User: Here is the target, an SRPBCC family protein from Alphaproteobacteria: MTDAIQKTIEIKAPVERVWGALTDHEEFGAWFRVRLDGPFVVGGMSRGRMTYPGYENYPWDARVLVMDAPRLFAFEWPHIEAPDEDPDRAAWTRVEFRLEPTPAGTRLTVTESGFDALPPDRRVEFMRRNEGGWAIQLENIKAHVAG

And here is the starting nanobody, numbered sequentially along its chain: QVQLQESGGGLVQAGGSLRLSCAASGGLSLFAHVAWFRQAPGKAREFAAGIDASSDKTDYEDSVKGRFTISRDNAKNTMYLQMNSLKPEDTAVYYCAANSLFFLYNKVKEKAMDYWGKGTQVTVSS

Backbone model:
């Protein structure tokens, strides 16, 4: 069982456009389906609420770690099951977006790590959940940039 | 574009069996939750059975437990509903549905389904 999820997608757009889609909080919210309260600030908390139907009462909480434009965007976020669960009592993982220019555009890699902090019986389920989620969200980012 | 298409509905006598199929054109690996819903005449559509892909757990509406079995075959991109010991009360249009909401666990909810089939009629005569 690995400690990390890693997924890569090729996007036919310049790195600066892909960077904007990831780091502009309104664009991030559009492809992720979250309403963020404000812009990402390194060292600060990003907060918001999901916009996906049936999950509107789930909070978004993330600690912004890195914004090294246009190459590296990272945050950490908690793994909760219920919307009223205390995030300070949850396990947190690190999510990292790395952008590399290519002749045809941008190679975007998402890595989520730190699942060793989860209890073993929950680790498999959370990793399967997030592995599927990142596969879909990379396609959503690509579609968002194209449109 | 993901499409879901049901088959296997029809007329059956009470006590009989039917197996419904739902073919997924984009592949089942795209789905975090797959489910069957049913709508009886004059009633709201309601959950019948579902699978959470992250945990592989199944869930059933109380009135079908022990009689219905949901399953899937990822190689064939198809999910199934085996319906045994059918009752006239099981008469309904049956819909397959799915979503790709992987990051958040929740019980299967109708309003959280992104993809829907067109439905297949099941009629159980007494």
């Amino acid at each position: 069982m690995t400690d990390a999820i890693q997924k890569t997608i090729e996007i036919k757009a310049p790195v600066e456009r892909v960077w904007g889609a990831l780091t502009d909080h309104e664009e991030f919210g559009a492809w992720f389906r979250v309403r963020l309260d404000g812009p990402f600030v390194v060292g600060g908390m990003s907060r918001g609420r999901m916009t996906y139907p049936g999950y509107e009462n789930y909070p978004w909480d993330a600690r912004v770690l890195v914004m090294d434009a246009p190459r590296l965007f990272a945050f950490e976020w908690p793994h909760i099951e219920a919307p009223d669960e205390d995030p300070d009592r949850a396990a947190w993982t690190r999510v990292e977006f790395r952008l590399e220019p290519t002749p045809a555009g941008t190679r975007l890699t998402v890595t989520e790590s730190g699942f060793d902090a989860l209890p073993p019986d929950r680790r498999v389920e959370f990793m399967r959940r997030n592995e599927g989620g990142w596969a879909i969200q990379l396609e959503n980012i690509k579609a968002h940039v194209a449109g | 574009q993901v499409q879901l298409q049901e088959s296997g509905g029809g007329l059956v006598q009470a006590g009989g069996s039917l197996r419904l199929s739902c073919a997924a054109s984009g592949g089942l690996s795209l789905f975090a939750h797959v489910a069957w819903f049913r709508q009886a005449p004059g009633k709201a559509r309601e959950f019948a059975a579902g699978i959470d892909a992250s945990s592989d757990k199944t869930d059933y509406e109380d009135s079908v437990k022990g009689r219905f079995t949901i399953s899937r075959d990822n190689a064939k991109n198809t999910m199934y509903l085996q319906m045994n010991s059918l009752k006239p009360e099981d008469t309904a249009v049956y819909y397959c549905a799915a979503n790709s909401l992987f990051f958040l666990y929740n019980k299967v909810k109708e309003k959280a389904m992104d993809y829907w089939g067109k439905g297949t009629q099941v009629t159980v005569s007494s």

What is the site like?

Expert: The target offers a helical face carrying E125, R128, R129 and I136, a hydrophobic patch around F32, W77 and W134, and loops bearing Y52, Y55 and Y58. The binder's CDR2 lies by the charged helical residues, while CDR3 spans helix, patch and loops. All structures and binding outcomes here are computed, not measured.

User: What does the binder swap S54P do?

Expert: Predicted affinity rises sharply, making this the baseline, the design that the next round builds on. In CDR2, serine makes a backbone hydrogen bond to target R128 and touches R129; proline rests against both. Its ring may stiffen the loop in a useful shape. Binder D114 loses its salt bridge to target R33.

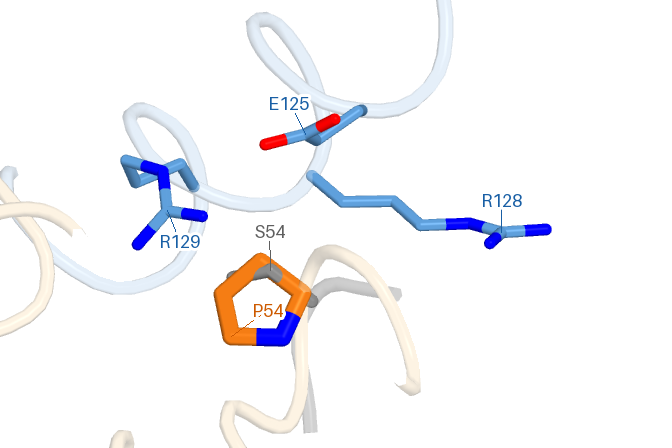
S54P beside target E125, R128 and R129, with the old side chain gray, the new one orange and target residues blue. Throughout, dashed lines are the polar contacts of just the one model drawn; the text goes by what most predictions agree on, which may be fewer bonds.

User: How about L101I with Y105D, in CDR3?

Expert: The design ranks higher, and both swaps join the baseline. Isoleucine keeps leucine's contacts with target Y52 and Y55. Aspartate gives up tyrosine's reach to target E81 and R129, but lies against Y58 and still hydrogen-bonds to it. A short polar group may suit this spot, though neither swap is tested alone.

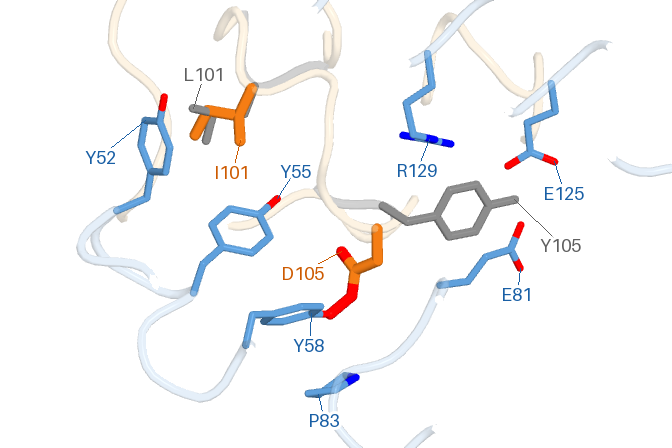
L101I and Y105D with target Y52, Y55, Y58, E81 and R129.

User: And D56S with F102D?

Expert: This is expected to be a much weaker binder, and it cannot be placed reliably on the target. In the baseline, D56 forms a salt bridge with target R128, and F102 covers the helix at R129, G132, G133 and I136. Removing that charge or putting a carboxylate on that largely nonpolar surface could each be costly.

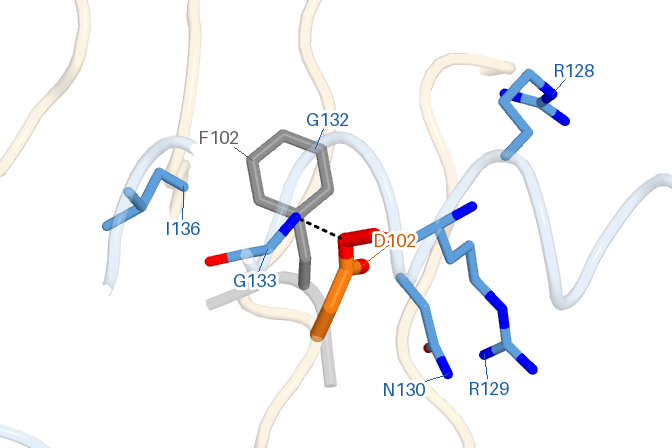
F102D with target R129, G132, G133 and I136.

User: What happens with S55H and D105E?

Expert: Predicted affinity falls steeply, again leaving the binding geometry uncertain. Baseline S55 sits against target E125, and D105 bonds to target Y58. Both replacements are larger and might not fit, but there are no dependable new contacts to check.

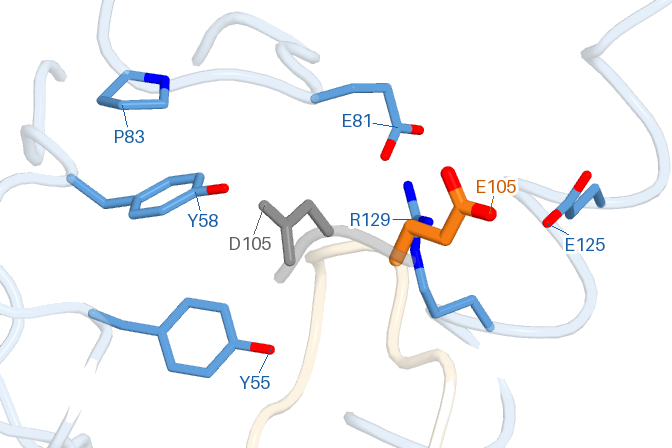
D105E with target Y55, Y58, E81 and R129.

User: What about L30M and A112P?

Expert: The pair ranks lower. Methionine in CDR1 meets target I136 more fully than leucine, while proline in CDR3 trades alanine's contact with target Y55 for G54. Binder D105 gains a backbone bond to target R129, but binder K107 and K109 lose their hold on the Y55 loop, perhaps because proline reshapes CDR3.

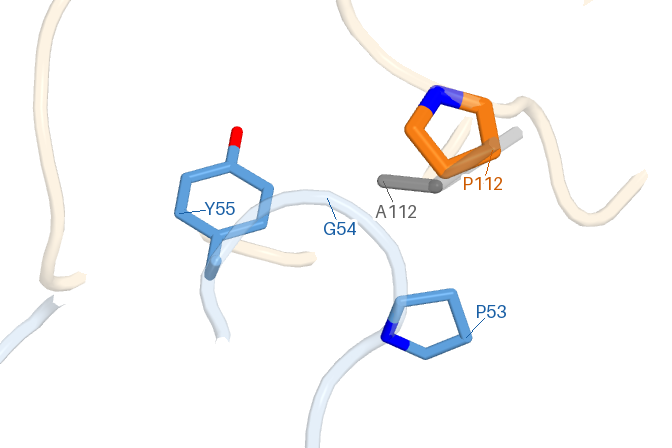
A112P with target P53, G54 and Y55.

User: How do S55G and F102L fare?

Expert: They rank far lower, and the binder shifts position. Glycine lets go of target E125. Leucine keeps target G133 and I136, adding Q137 and a backbone bond to Y52, but loses phenylalanine's contacts with R129 and G132. Binder K57 gains a salt bridge to target E125, while the baseline's bridge from binder D52 to target R129 breaks.

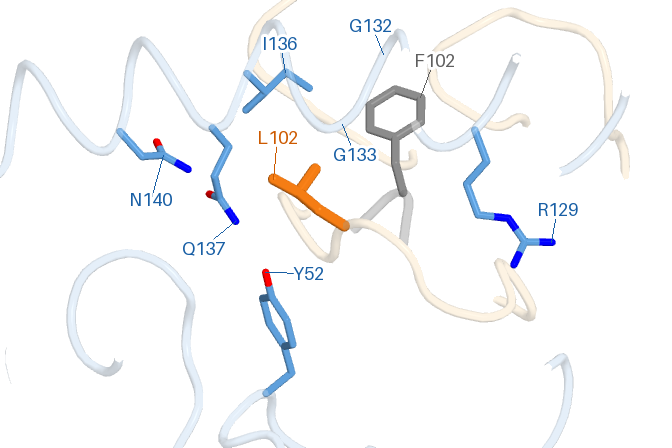
F102L with target Y52, R129, G132, G133, I136 and Q137.

User: What does D52G do by itself?

Expert: Predicted affinity drops heavily, and no trustworthy placement emerges. This CDR2 aspartate sits near the like charge of target E125 but pairs with R129. The salt bridge seems to outweigh the repulsion, although glycine may also loosen the loop.

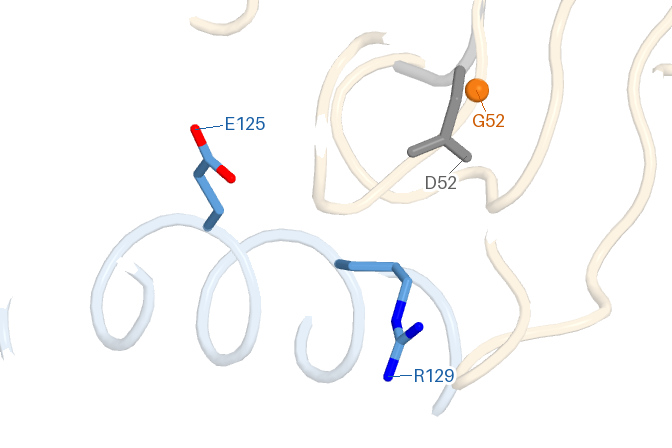
D52G with target E125 and R129.

User: And S100R with L104H?

Expert: A much weaker binder is expected. Arginine touches target I136, as serine does. Histidine abandons leucine's place against target M50, Y55 and Y58 for H79, E81 and F126, still bonding to R129. The binder shifts, moving its F102 toward target F32 and W77. Losing a hydrophobic anchor at 104 is a plausible cause.

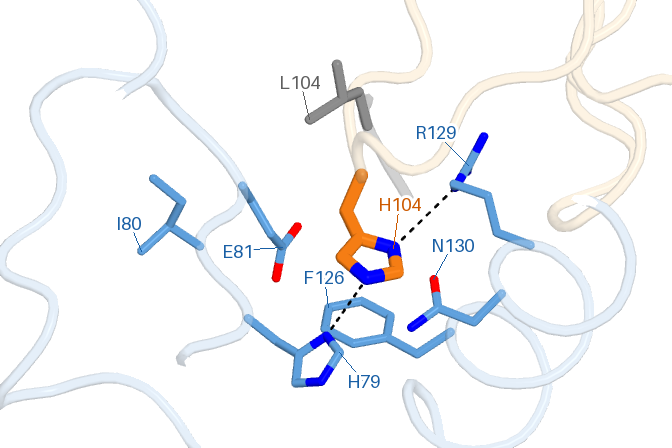
L104H with target H79, E81, F126 and R129, the old binder overlaid on the new pose.

User: What about P54G and S100N?

Expert: The design ranks far lower. Glycine makes a backbone bond to target R128 but lacks proline's ring against R128 and R129. Asparagine keeps serine's contact with target I136, and binder F102 loses its backbone bond to R129. This fits a preference for rigidity at 54, though S100N may contribute.

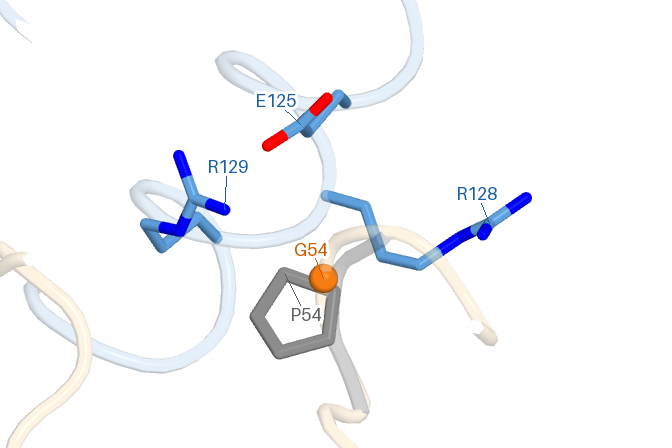
P54G with target E125, R128 and R129.

User: How do L30R and D114E turn out?

Expert: Predicted affinity rises, and the baseline takes both. Arginine lies against target I136, which leucine only grazes, possibly using its long aliphatic stem. Glutamate just reaches target R33 and Y52, where aspartate has no lasting contact. Binder D105 adds a hydrogen bond to target Y55, while L104 loses its backbone bond to R129. Neither swap can be credited separately.

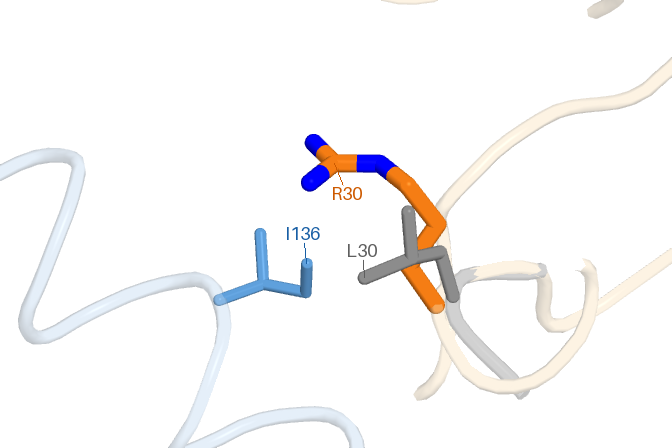
L30R with target I136.

User: What do S55G and I101L do together?

Expert: They rank far below the baseline. Leucine touches target Y52 and Y55 just as isoleucine does, while glycine again leaves E125. As in the earlier S55G round, binder K57 pairs with target E125 and binder D52 loses R129. That repetition casts suspicion on the glycine without isolating it.

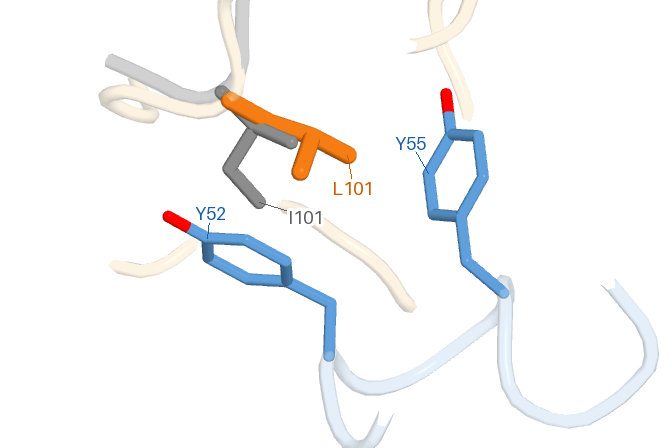
I101L with target Y52 and Y55.

User: And P54R with F102Q?

Expert: Predicted affinity falls a long way. Arginine keeps proline's contact with target R129 but not R128, and brings positive charge to a positive patch. Glutamine touches target G133, I136 and Q137, losing phenylalanine's hold on R129 and G132. Binder N106 gains a hydrogen bond to target E125, but D52's salt bridge and S55's contact disappear.

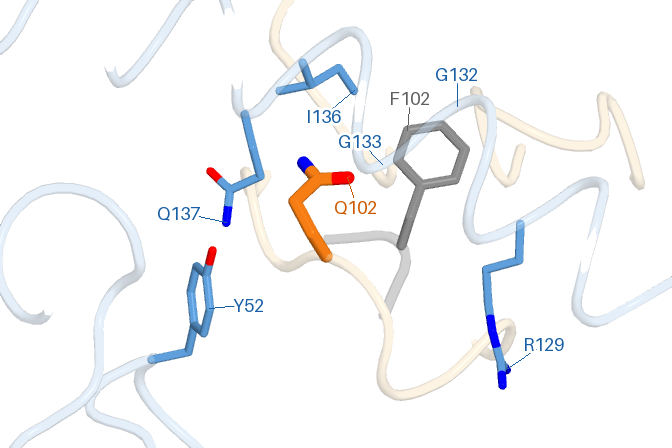
F102Q with target R129, G132, G133, I136 and Q137.

User: What about K109S and K111E, in CDR3?

Expert: The result is expected to be a far weaker binder. Serine loses lysine's contacts with target G54 and Y55. Glutamate stays against target P53 and G54 but puts a negative charge near E56. Binder D105 also loses its bonds to target Y55 and Y58, so the lysines may help seat this stretch of loop.

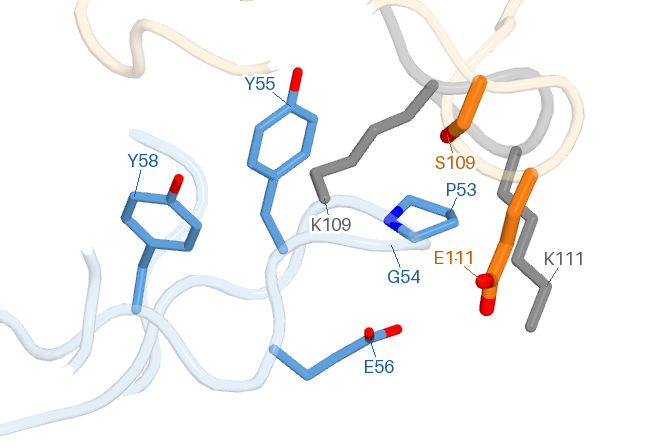
K109S and K111E with target P53, G54, Y55, E56 and Y58.

User: What does S55Y do alone?

Expert: It ranks lower. Tyrosine still touches target E125, but binder D105 loses its hydrogen bond to target Y55 and some contact with Y58, and binder K109 leaves target G54. The extra bulk may nudge the binder enough to disturb CDR3.

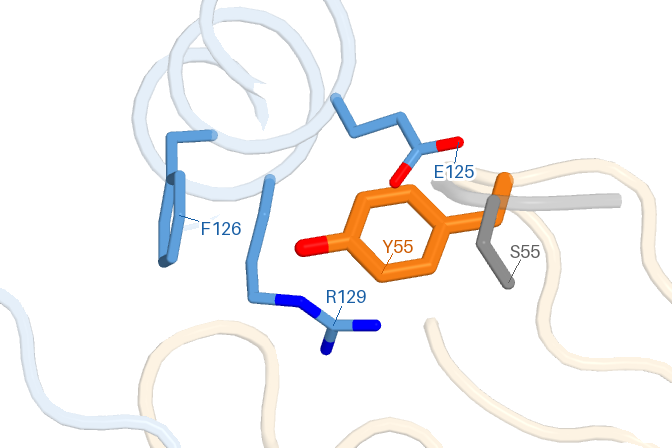
S55Y with target E125, F126 and R129.

User: How about D105I and N106Y?

Expert: Predicted affinity falls. Isoleucine's side chain cannot make aspartate's hydrogen bonds to target Y55 and Y58, and it only brushes R129. Tyrosine rests on target E81, whereas asparagine skims E125 and R129. Binder I101 also loses target Y55. The new contact apparently fails to repay these losses.

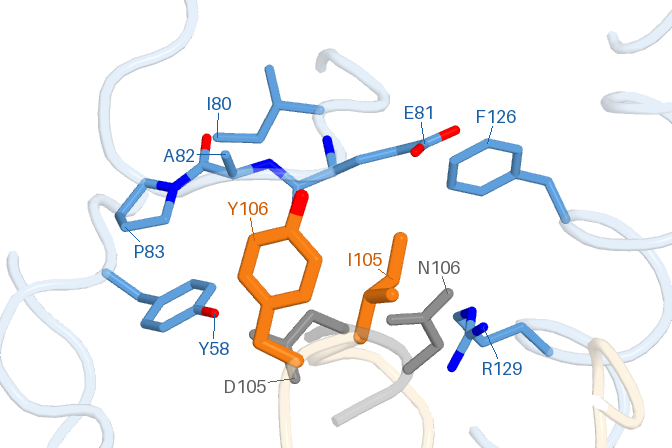
D105I and N106Y with target Y58, E81, F126 and R129.

User: And F103I?

Expert: It ranks far lower. Phenylalanine nestles among target F32, W77, N130, G133, W134 and Q137; isoleucine ends up against Y55 and Y58 instead. Binder F102 moves into the vacated patch, giving up target R129 and G132. This suggests that the patch favors an aromatic ring, and that one phenylalanine cannot do both jobs.

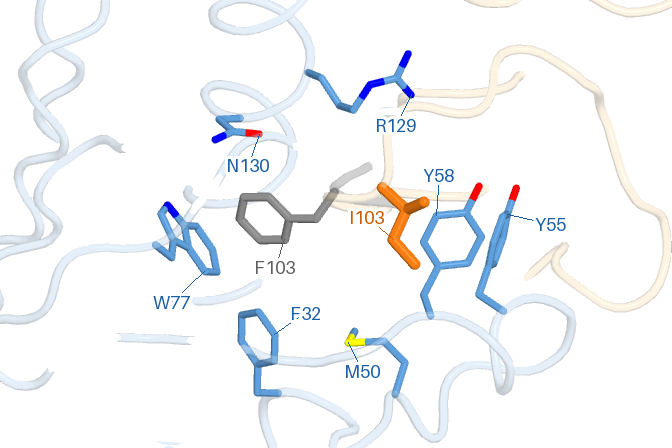
F103I with target F32, M50, Y55, Y58, W77 and N130.

User: Which design is best overall?

Expert: The one carrying L30R, S54P, L101I, Y105D and D114E. It is expected to be a much stronger binder than the start, and its interface is modelled with confidence.

Its sequence is: QVQLQESGGGLVQAGGSLRLSCAASGGLSRFAHVAWFRQAPGKAREFAAGIDAPSDKTDYEDSVKGRFTISRDNAKNTMYLQMNSLKPEDTAVYYCAANSIFFLDNKVKEKAMEYWGKGTQVTVSS

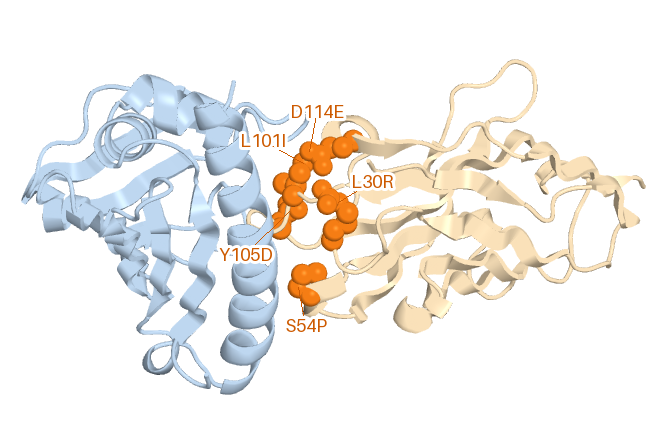
The final complex, with the target pale blue, the binder pale orange and side chains that differ from the start as orange spheres.

User: What does this target want from a binder?

Expert: The predictions favor a hydrophobic CDR3 core: aromatic F103 in the target's F32, W77 and W134 patch, F102 across the helix, and aliphatic I101 and L104 against the loop tyrosines. Around it, they favor a short hydrogen-bonding D105 at target Y55 and Y58, lysines at 109 and 111 along that loop, and possibly R30 over target I136. In CDR2, they favor acidic D52 opposite target R129, rigid P54 against R128 and R129, and small S55 beside E125.

They argue against glycine at those CDR2 positions, bulk at 55, losing either phenylalanine, a polar residue at 104 and negative charge near target E56. The evidence is clearest at binder positions 52, 54, 55 and 103, each changed alone; the rest is inferred from paired swaps.